Scientist: The target is an S-layer homology domain-containing protein from Pontibacillus.

Target sequence: MKFKDFDKDDFGFKEVQDLVMKDIIHGFMDNTFKPQNKITVRQAEILLENSTDEEVEVEMEGDLTFGKLAELFVDTLDLGETGSFEENVETMKDAGIFTEVEYTANDNVPRVKFSIFLHRALNN

Starting nanobody sequence: QVQLQESGGGLVQAGGSLRLSCAASGSISSNYWRTWYRQAPGKQREWVATMNNDDSPNYASSVEGRFTLSRDNAKNTVYLQMNSLKPEDTAVYYCNLEDLEKSYWGQGTQVTVSS

The predicted pose of the binder on its target:
């Protein structure tokens, strides 16, 4: 697997490679991965539904922020009850998906970070 | 623990240049992603540029061709050379070092580009 903008020594590459090998996520027609591009909630929902047996029941729109991601994963993967951002972050940490990194609810989630979180969720 | 200190911000006229620095203190043994973000008042924080582990830079389309990332490993410092500055580049610029488990942020440095 070779991307113009994402190399085997880059962090997140192994997670993305596994998802690509499983036909879950793909690069773009120009041979880029765009690891730092933001991702939409709709794109995240499609990837989550296609890689799990779950259906997304929450209704969210727009660009994927960390706040929306945490709510989406907690609800869709049945990790606990959705709550405040801080409560959802703790649930995501308990599930091994988030780490001790400090997350900002309104920041957009880069494609590479979404891929890491999805990969962790599938390997729970 | 790692602490980051940004410097090099200031007031500059449109068309001018600034070089931002992000110095890391503490024990940094290897390959964090080194990223610059910026945030204008009332807007979401925006990705600007990232230096990958192989020292390959990637840039947001809004700054490509004008901004250049570099680093000095001996000083544990990343630089953002900003040329051809525009008023829309006005923001607080933040440095971020991150791996899979840890993320560190600086306090930010103000860049103001006057017309």
């Amino acid at each position: 697997m070779k991307f113009k903008d994402f190399d085997k020594d880059d962090f997140g590459f192994k997670e993305v490679q596994d998802l690509v090998m499983k036909d879950i996520i793909h690069g773009f027609m120009d041979n880029t991965f765009k690891p730092q591009n933001k991702i939409t909630v709709r794109q995240a929902e499609i990837l989550l539904e296609n890689s799990t047996d779950e259906e997304v029941e929450v209704e969210m729109e727009g660009d994927l922020t960390f706040g929306k991601l945490a709510e989406l994963f907690v609800d869709t993967l049945d990790l606990g009850e959705t709550g405040s951002f801080e409560e959802n972050v703790e649930t995501m940490k308990d599930a091994g998906i988030f780490t001790e990194v400090e997350y900002t609810a309104n920041d957009n989630v880069p494609r590479v970070k979404f891929s890491i979180f999805l990969h962790r969720a599938l390997n729970n | 623990q790692v602490q980051l200190q940004e410097s090099g911000g200031g007031l500059v006229q449109a068309g001018g240049s600034l070089r931002l620095s992000c110095a890391a203190s503490g024990s940094i043994s290897s390959n964090y992603w080194r990223t610059w973000y910026r945030q204008a008042p009332g807007k979401q924080r925006e990705w600007v540029a990232t230096m990958n582990n192989d020292d390959s830079p990637n840039y947001a389309s809004s700054v490509e061709g004008r901004f250049t990332l570099s680093r000095d490993n001996a000083k544990n410092t990343v630089y953002l050379q900003m040329n051809s500055l525009k008023p829309e580049d006005t923001a607080v610029y933040y440095c971020n070092l991150e791996d899979l488990e840890k993320s560190y942020w600086g306090q930010g440095t103000q860049v103001t580009v006057s017309s």

Every structure here, and every gain, loss or neutral effect, is computed rather than measured.

Is the nanobody mutant L100I/K102G likely to hurt the interaction?

Colleague: Yes, it is predicted to hurt it badly. With each chain numbered sequentially, both positions lie in CDR3. The binder's Leu100 rests against target Phe11 and Ile116, with a backbone hydrogen bond to target Arg120, while its Lys102 only grazes target Val101. The mutant has no reliable binding pose. Isoleucine's branching or glycine's flexibility could disturb the loop, but their effects can't be separated.

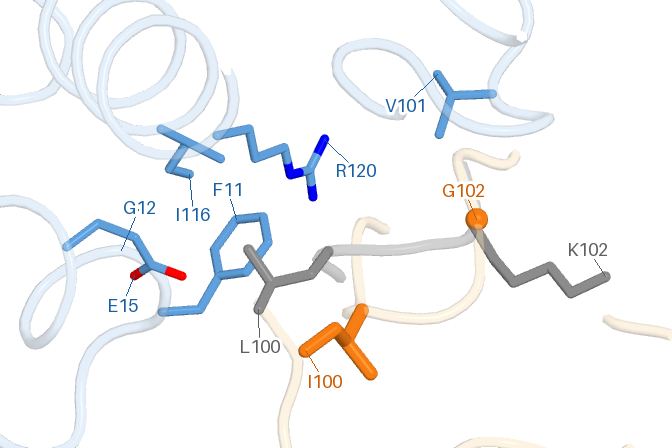
L100I/K102G is overlaid on the parent's pose near target Phe11, Val101, Ile116 and Arg120, with old side chains gray, new ones orange and target residues blue. Each close-up shows one of several predicted models, with close polar atoms joined by dashes; the description keeps to bonds found in a majority of the models.

Scientist: Does S56T compromise recognition of the target?

Colleague: No, predicted recognition improves, and this mutant becomes the parent. Threonine adds a methyl group in CDR2, but neither residue keeps a consistent contact with the target, so the contacts don't explain the gain.

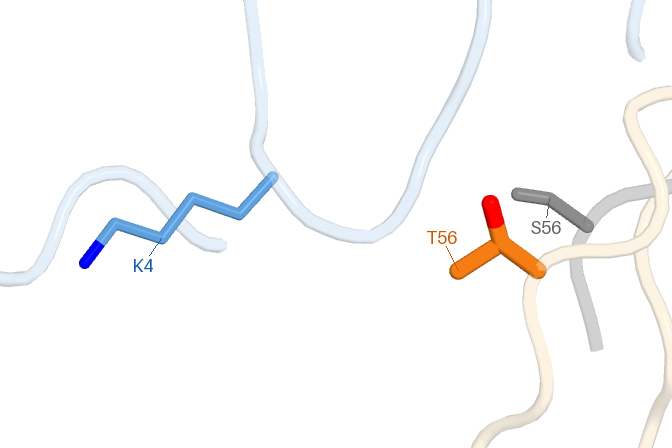
S56T is shown with target Lys4.

Scientist: Would you call E101R beneficial, detrimental or neutral?

Colleague: Strongly detrimental, by prediction. The binder's Glu101, in CDR3, only brushes target Val101, yet with arginine the nanobody can't be placed with confidence. Reversing the charge might unsettle the loop, though that faint contact offers little explanation.

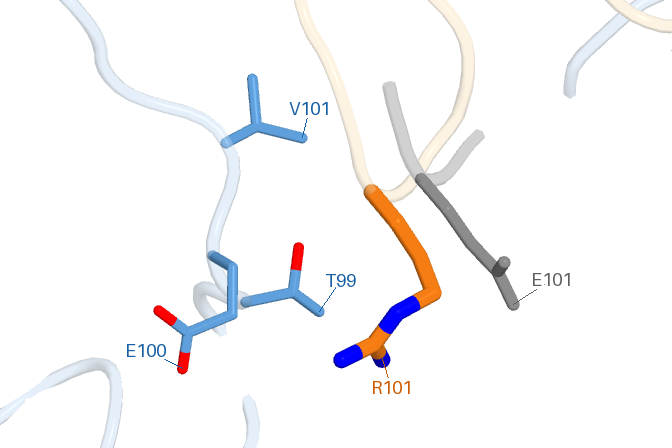
E101R is shown near target Thr99, Glu100 and Val101.

Scientist: Is N53Y/L100F worse at binding than the parent?

Colleague: Yes, it is predicted to be much worse. In the parent, the backbone of CDR2's Asn53 hydrogen-bonds to target Asp10, and CDR3's Leu100 lies against target Phe11. No dependable complex emerges for the mutant. Either new aromatic ring might crowd this target loop.

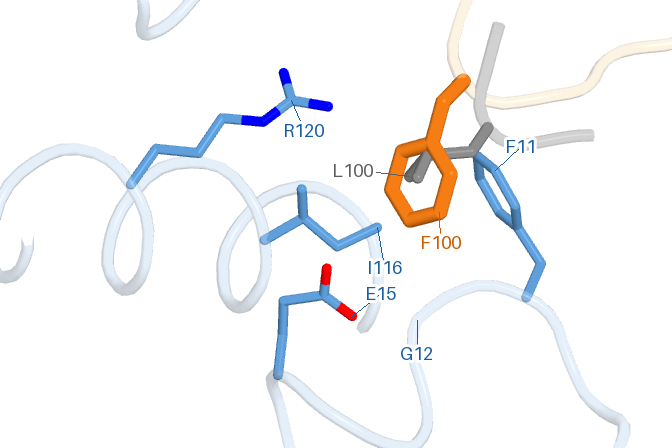
The L100F substitution is shown beside target Phe11, Ile116 and Arg120.

Scientist: Would N52S bind less well than the parent?

Colleague: No, it is expected to bind about as well. CDR2's Asn52 hydrogen-bonds to target Asp10 and also packs against it. The smaller serine gives up the packing but keeps a hydrogen bond, suggesting that the polar link matters more. The parent retains asparagine.

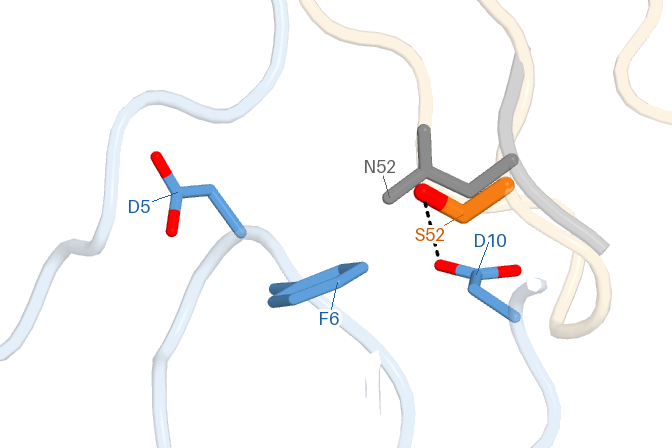
N52S is shown with target Asp5, Phe6 and Asp10.

Scientist: If W33E/N53L were made, would it lose grip on the target?

Colleague: Yes, its predicted grip loosens sharply. CDR1's Trp33 sits against target Phe11 and Val112, and the binder's Asn53 bonds through its backbone to target Asp10. The mutant has no convincing pose. Glutamate plausibly suits neither those hydrophobic residues nor the acidic loop beside them, although leucine may contribute to the loss.

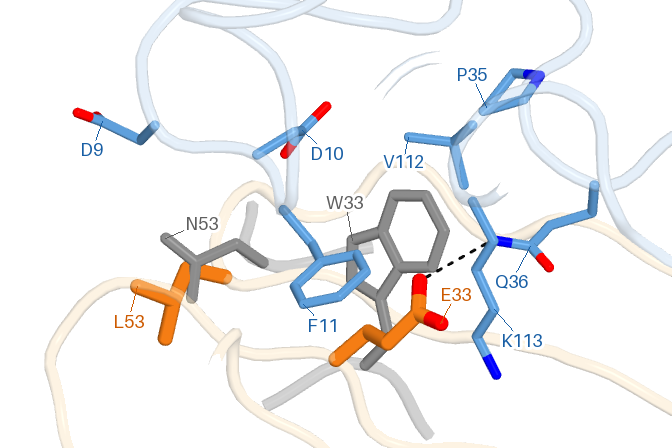
W33E/N53L is shown with target Asp9, Asp10, Phe11 and Val112.

Scientist: Is E98R/D99T likely to hurt the interaction?

Colleague: Yes, severely, according to the prediction. In CDR3, Glu98 forms a salt bridge with target Lys113, and Asp99 leans on target Phe11. The mutant's placement is uncertain. Arginine would put a positive charge opposite that lysine, a likely penalty, but this pair doesn't isolate it.

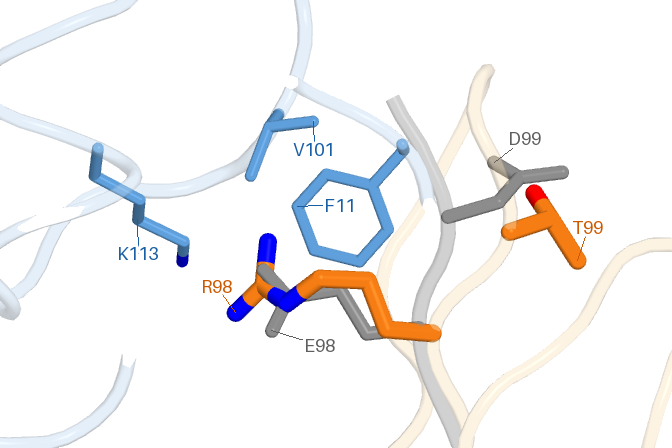
E98R/D99T is overlaid on the parent's pose near target Phe11, Val101 and Lys113.

Scientist: Does W33Y/E98N compromise recognition?

Colleague: Yes, computed recognition is heavily compromised, with no trustworthy pose. Tyrosine alters the binder ring that meets target Phe11 and Val112, while neutral asparagine can't form the salt bridge to target Lys113. Either substitution could be responsible.

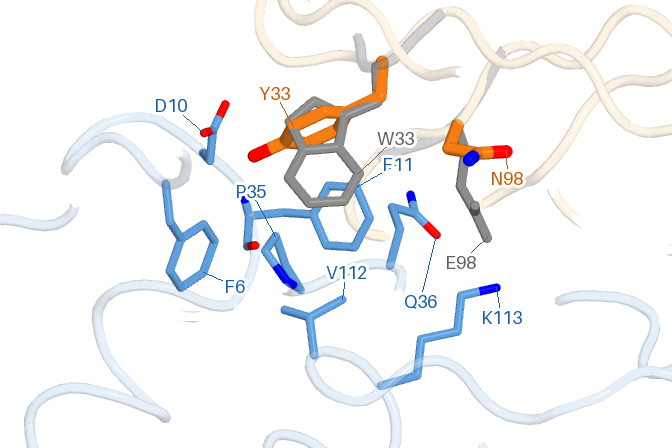
W33Y/E98N is overlaid on the parent's pose beside target Phe11, Val112 and Lys113.

Scientist: Which label fits W33Y alone: beneficial, detrimental or neutral?

Colleague: Detrimental, and the predicted loss is large. The tyrosine still meets target Phe11, packs against target Asp10, and hydrogen-bonds to that aspartate and the phenylalanine's backbone. However, it loses tryptophan's contact with target Val112, and the binder's Asp54 no longer rests against target Asp7. Perhaps the new hydrogen bonds don't repay the cost of taking a hydroxyl out of water.

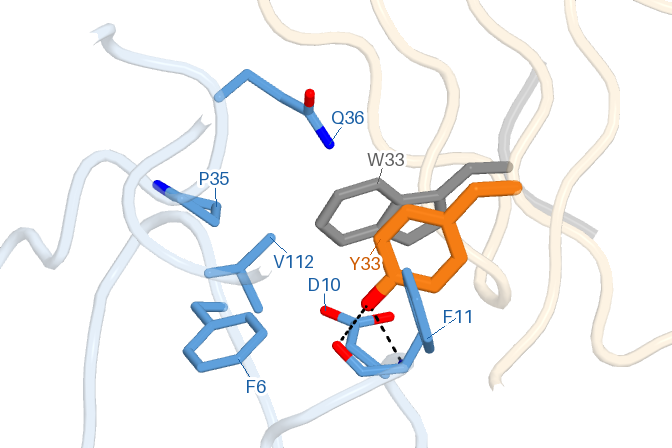
W33Y is shown among target Phe6, Asp10, Phe11, Pro35 and Val112.

Scientist: Is T50S/K102R a worse binder than the parent?

Colleague: Yes, it is modelled as worse. Serine at CDR2 position 50 touches target Gln36 as threonine does, and arginine at CDR3 position 102 skims target Val101 as lysine does. Elsewhere, the binder's Trp33 loses contact with target Val112. The effect may be indirect, and can't be assigned to either substitution.

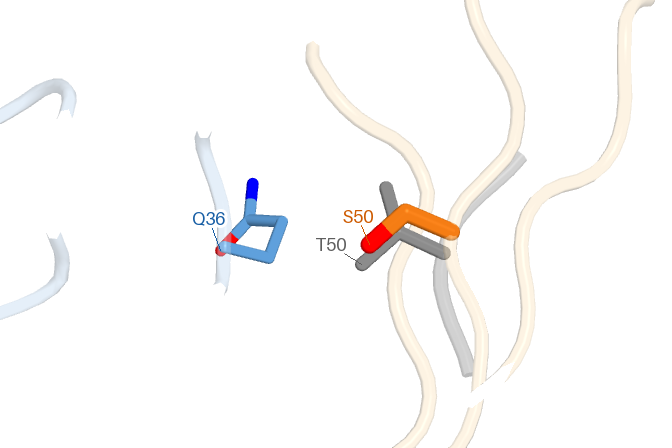
The T50S substitution is shown beside target Gln36.

Scientist: Would E101F loosen the nanobody's grip?

Colleague: Yes, a much looser grip is predicted. The binder's Glu101 makes only glancing contact with target Val101. A hydrophobic ring might seem a good partner for valine, but the mutant finds no well-defined pose. Since arginine also does poorly, losing glutamate may be the shared problem.

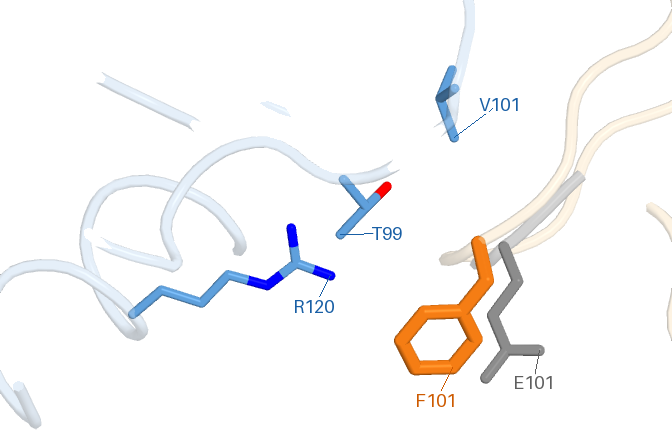
E101F is shown with target Thr99, Val101 and Arg120.

Scientist: Could you tell me whether S103P is likely to hurt the interaction?

Colleague: Yes, it is expected to hurt it greatly. CDR3's Ser103 scarcely reaches target Val101, yet proline leaves the binding mode unresolved. Proline restricts the backbone and removes its amide hydrogen, so a distorted loop is a reasonable guess.

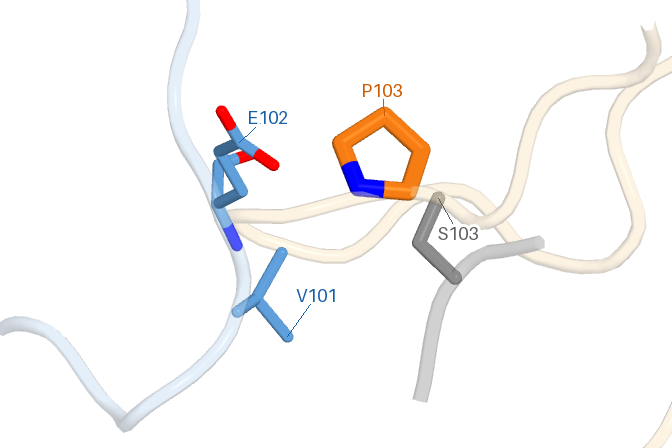
S103P is overlaid on the parent's pose near target Val101 and Glu102.

Scientist: Does D99N compromise recognition?

Colleague: No, predicted recognition is essentially unaffected. The binder's Asp99 packs against target Phe11, whereas the similarly sized asparagine touches it only lightly. Neither the charge nor close packing seems essential here. The substitution isn't carried forward.

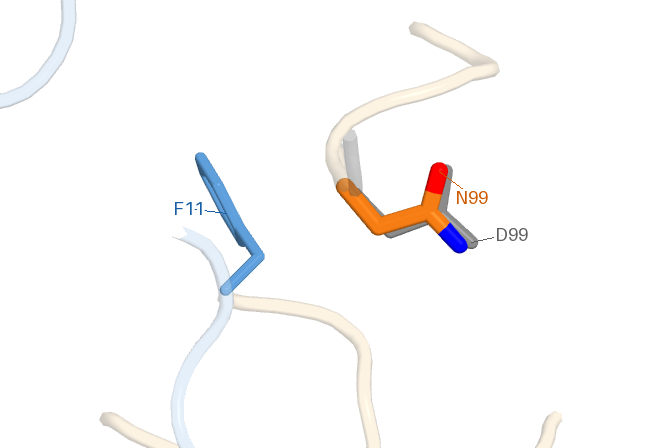
D99N is shown beside target Phe11.

Scientist: Is E98Y beneficial, detrimental or neutral?

Colleague: Highly detrimental in the prediction. Tyrosine replaces the binder carboxylate that pairs with target Lys113, and no credible pose remains. This single substitution supports the salt bridge's importance, though the ring's bulk could also matter.

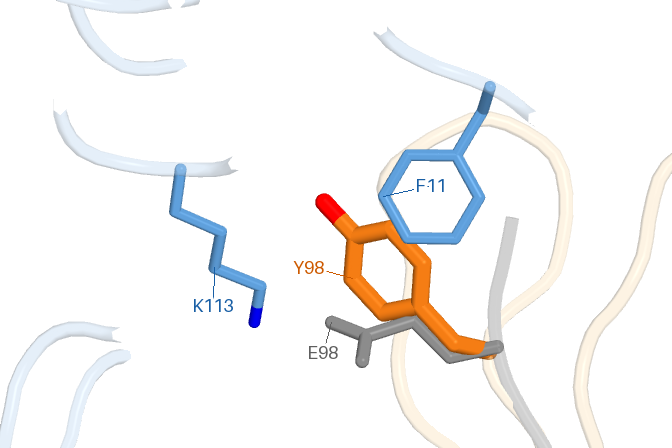
E98Y is overlaid on the parent's pose with target Phe11 and Lys113.

Scientist: Is E101Y worse at binding than the parent?

Colleague: Yes, computed binding is far worse. The parent's glutamate just reaches target Val101, while the mutant can't be positioned reliably. Tyrosine is more polar than phenylalanine, but its hydroxyl apparently can't stand in for the carboxylate.

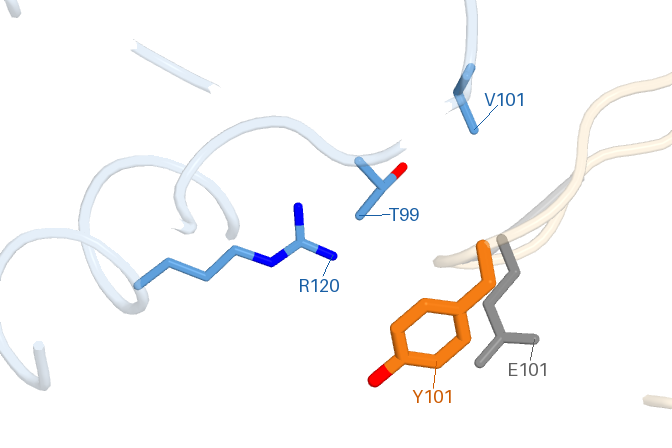
E101Y is shown near target Thr99, Val101 and Arg120.

Scientist: Would N58I/E98H bind less well?

Colleague: Yes, much less well, by prediction. CDR2's Asn58 has only marginal contact with target Asp5, whereas the binder's Glu98 supplies the salt bridge to target Lys113. The mutant's pose is unreliable. Histidine lacks the negative charge, which fits the other losses at this position, but isoleucine may share the blame.

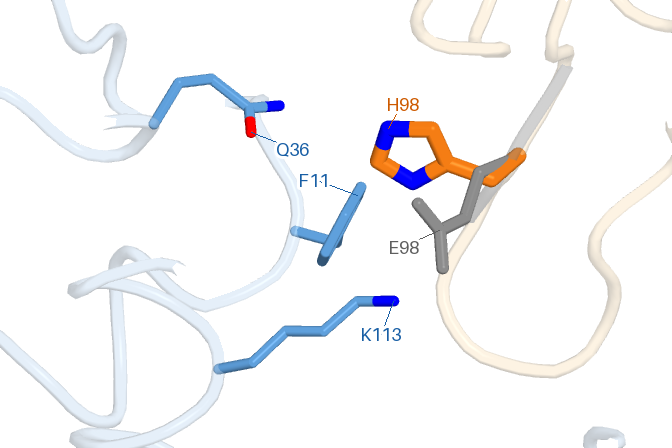
The E98H substitution is overlaid on the parent's pose near target Phe11, Gln36 and Lys113.

Scientist: If E101I were made, would it lose grip?

Colleague: Yes, its modelled grip weakens drastically, and no clear pose survives. Branched, aromatic and positive replacements all fare badly at binder position 101. Glutamate's slight contact with target Val101 doesn't explain that, so it may instead support CDR3's shape or charge balance.

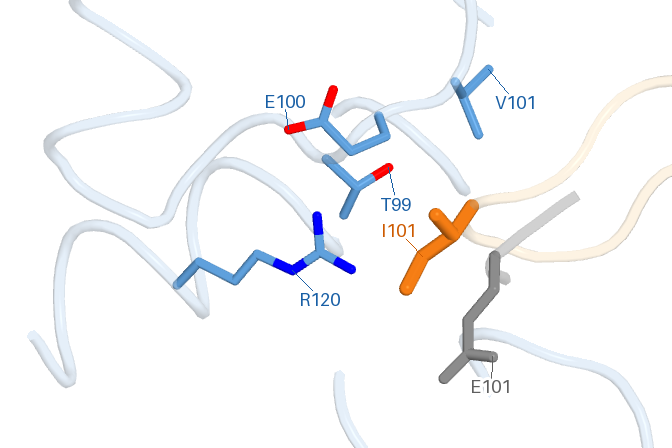
E101I is overlaid on the parent's pose near target Thr99, Glu100, Val101 and Arg120.

Scientist: Is W33F/D54S likely to hurt the interaction?

Colleague: No, it is predicted to help, and this mutant becomes the parent. Where the binder's Trp33 meets target Phe11 and Val112, phenylalanine nestles against target Phe6, Asp10, Phe11 and Pro35. In CDR2, Asp54 presses a negative charge close to target Asp7, and serine replaces that likely repulsion with a hydrogen bond.

The pose also shifts. CDR1's Asn31 now packs against target Asp10 and hydrogen-bonds to the backbone of target Asp9 and Phe11. Framework Gln44 loses its hydrogen bond to the backbone of target Asn106, and framework Arg45 its salt bridge with target Asp107. Neither substitution appears alone, so neither gets sole credit.

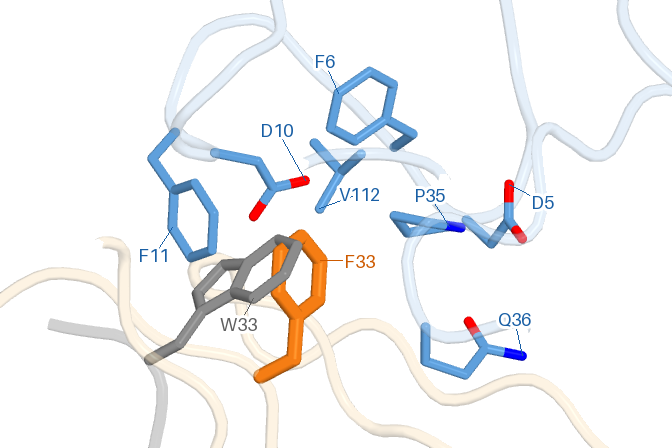
The W33F substitution is shown among target Phe6, Asp10, Phe11, Pro35 and Val112.

Scientist: Which design is best overall?

Colleague: The one carrying W33F/D54S/S56T, which is predicted to be far better than the starting nanobody and has a confidently modelled interface.

Final sequence: QVQLQESGGGLVQAGGSLRLSCAASGSISSNYFRTWYRQAPGKQREWVATMNNSDTPNYASSVEGRFTLSRDNAKNTVYLQMNSLKPEDTAVYYCNLEDLEKSYWGQGTQVTVSS

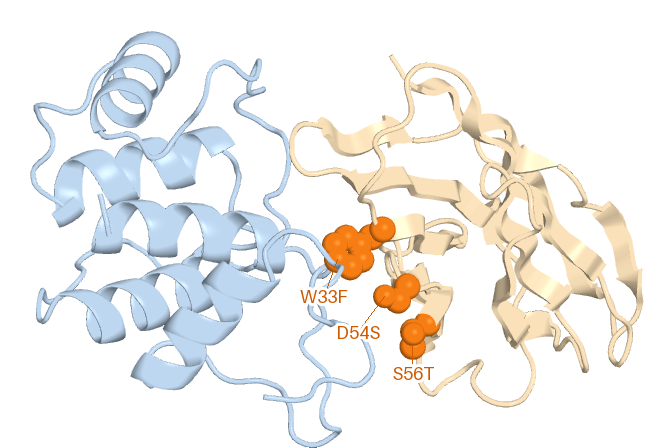
The final complex shows the target in pale blue and the binder in pale orange, with side chains that differ from the start as orange spheres.

Scientist: What does this target want from a binder?

Colleague: The predictions favor neutral hydrogen-bonding partners for the target's acidic loop around Asp7, Asp9 and Asp10. The binder supplies Asn31, Asn52, Asn53 and Ser54, with serine also tolerated at 52. They favor a largely nonpolar aromatic ring at binder position 33 against target Phe11, best seen as phenylalanine paired with Ser54. That design also gives up packing on target Val112, so tyrosine's problem is more plausibly its hydroxyl.

In CDR3, they favor acidic Glu98 opposite target Lys113 and hydrophobic Leu100 against target Phe11. The binder's Trp47 and Thr50 add packing on target Gln36, while its Thr56 and Glu101 are preferred for reasons the contacts leave open.

On the binder, the predictions argue against tyrosine at 33, proline at 103, and replacing Glu98 or Glu101. Substitutions at 50, 53, 58, 100 and 102 lose only in pairs, so the case against each is less certain.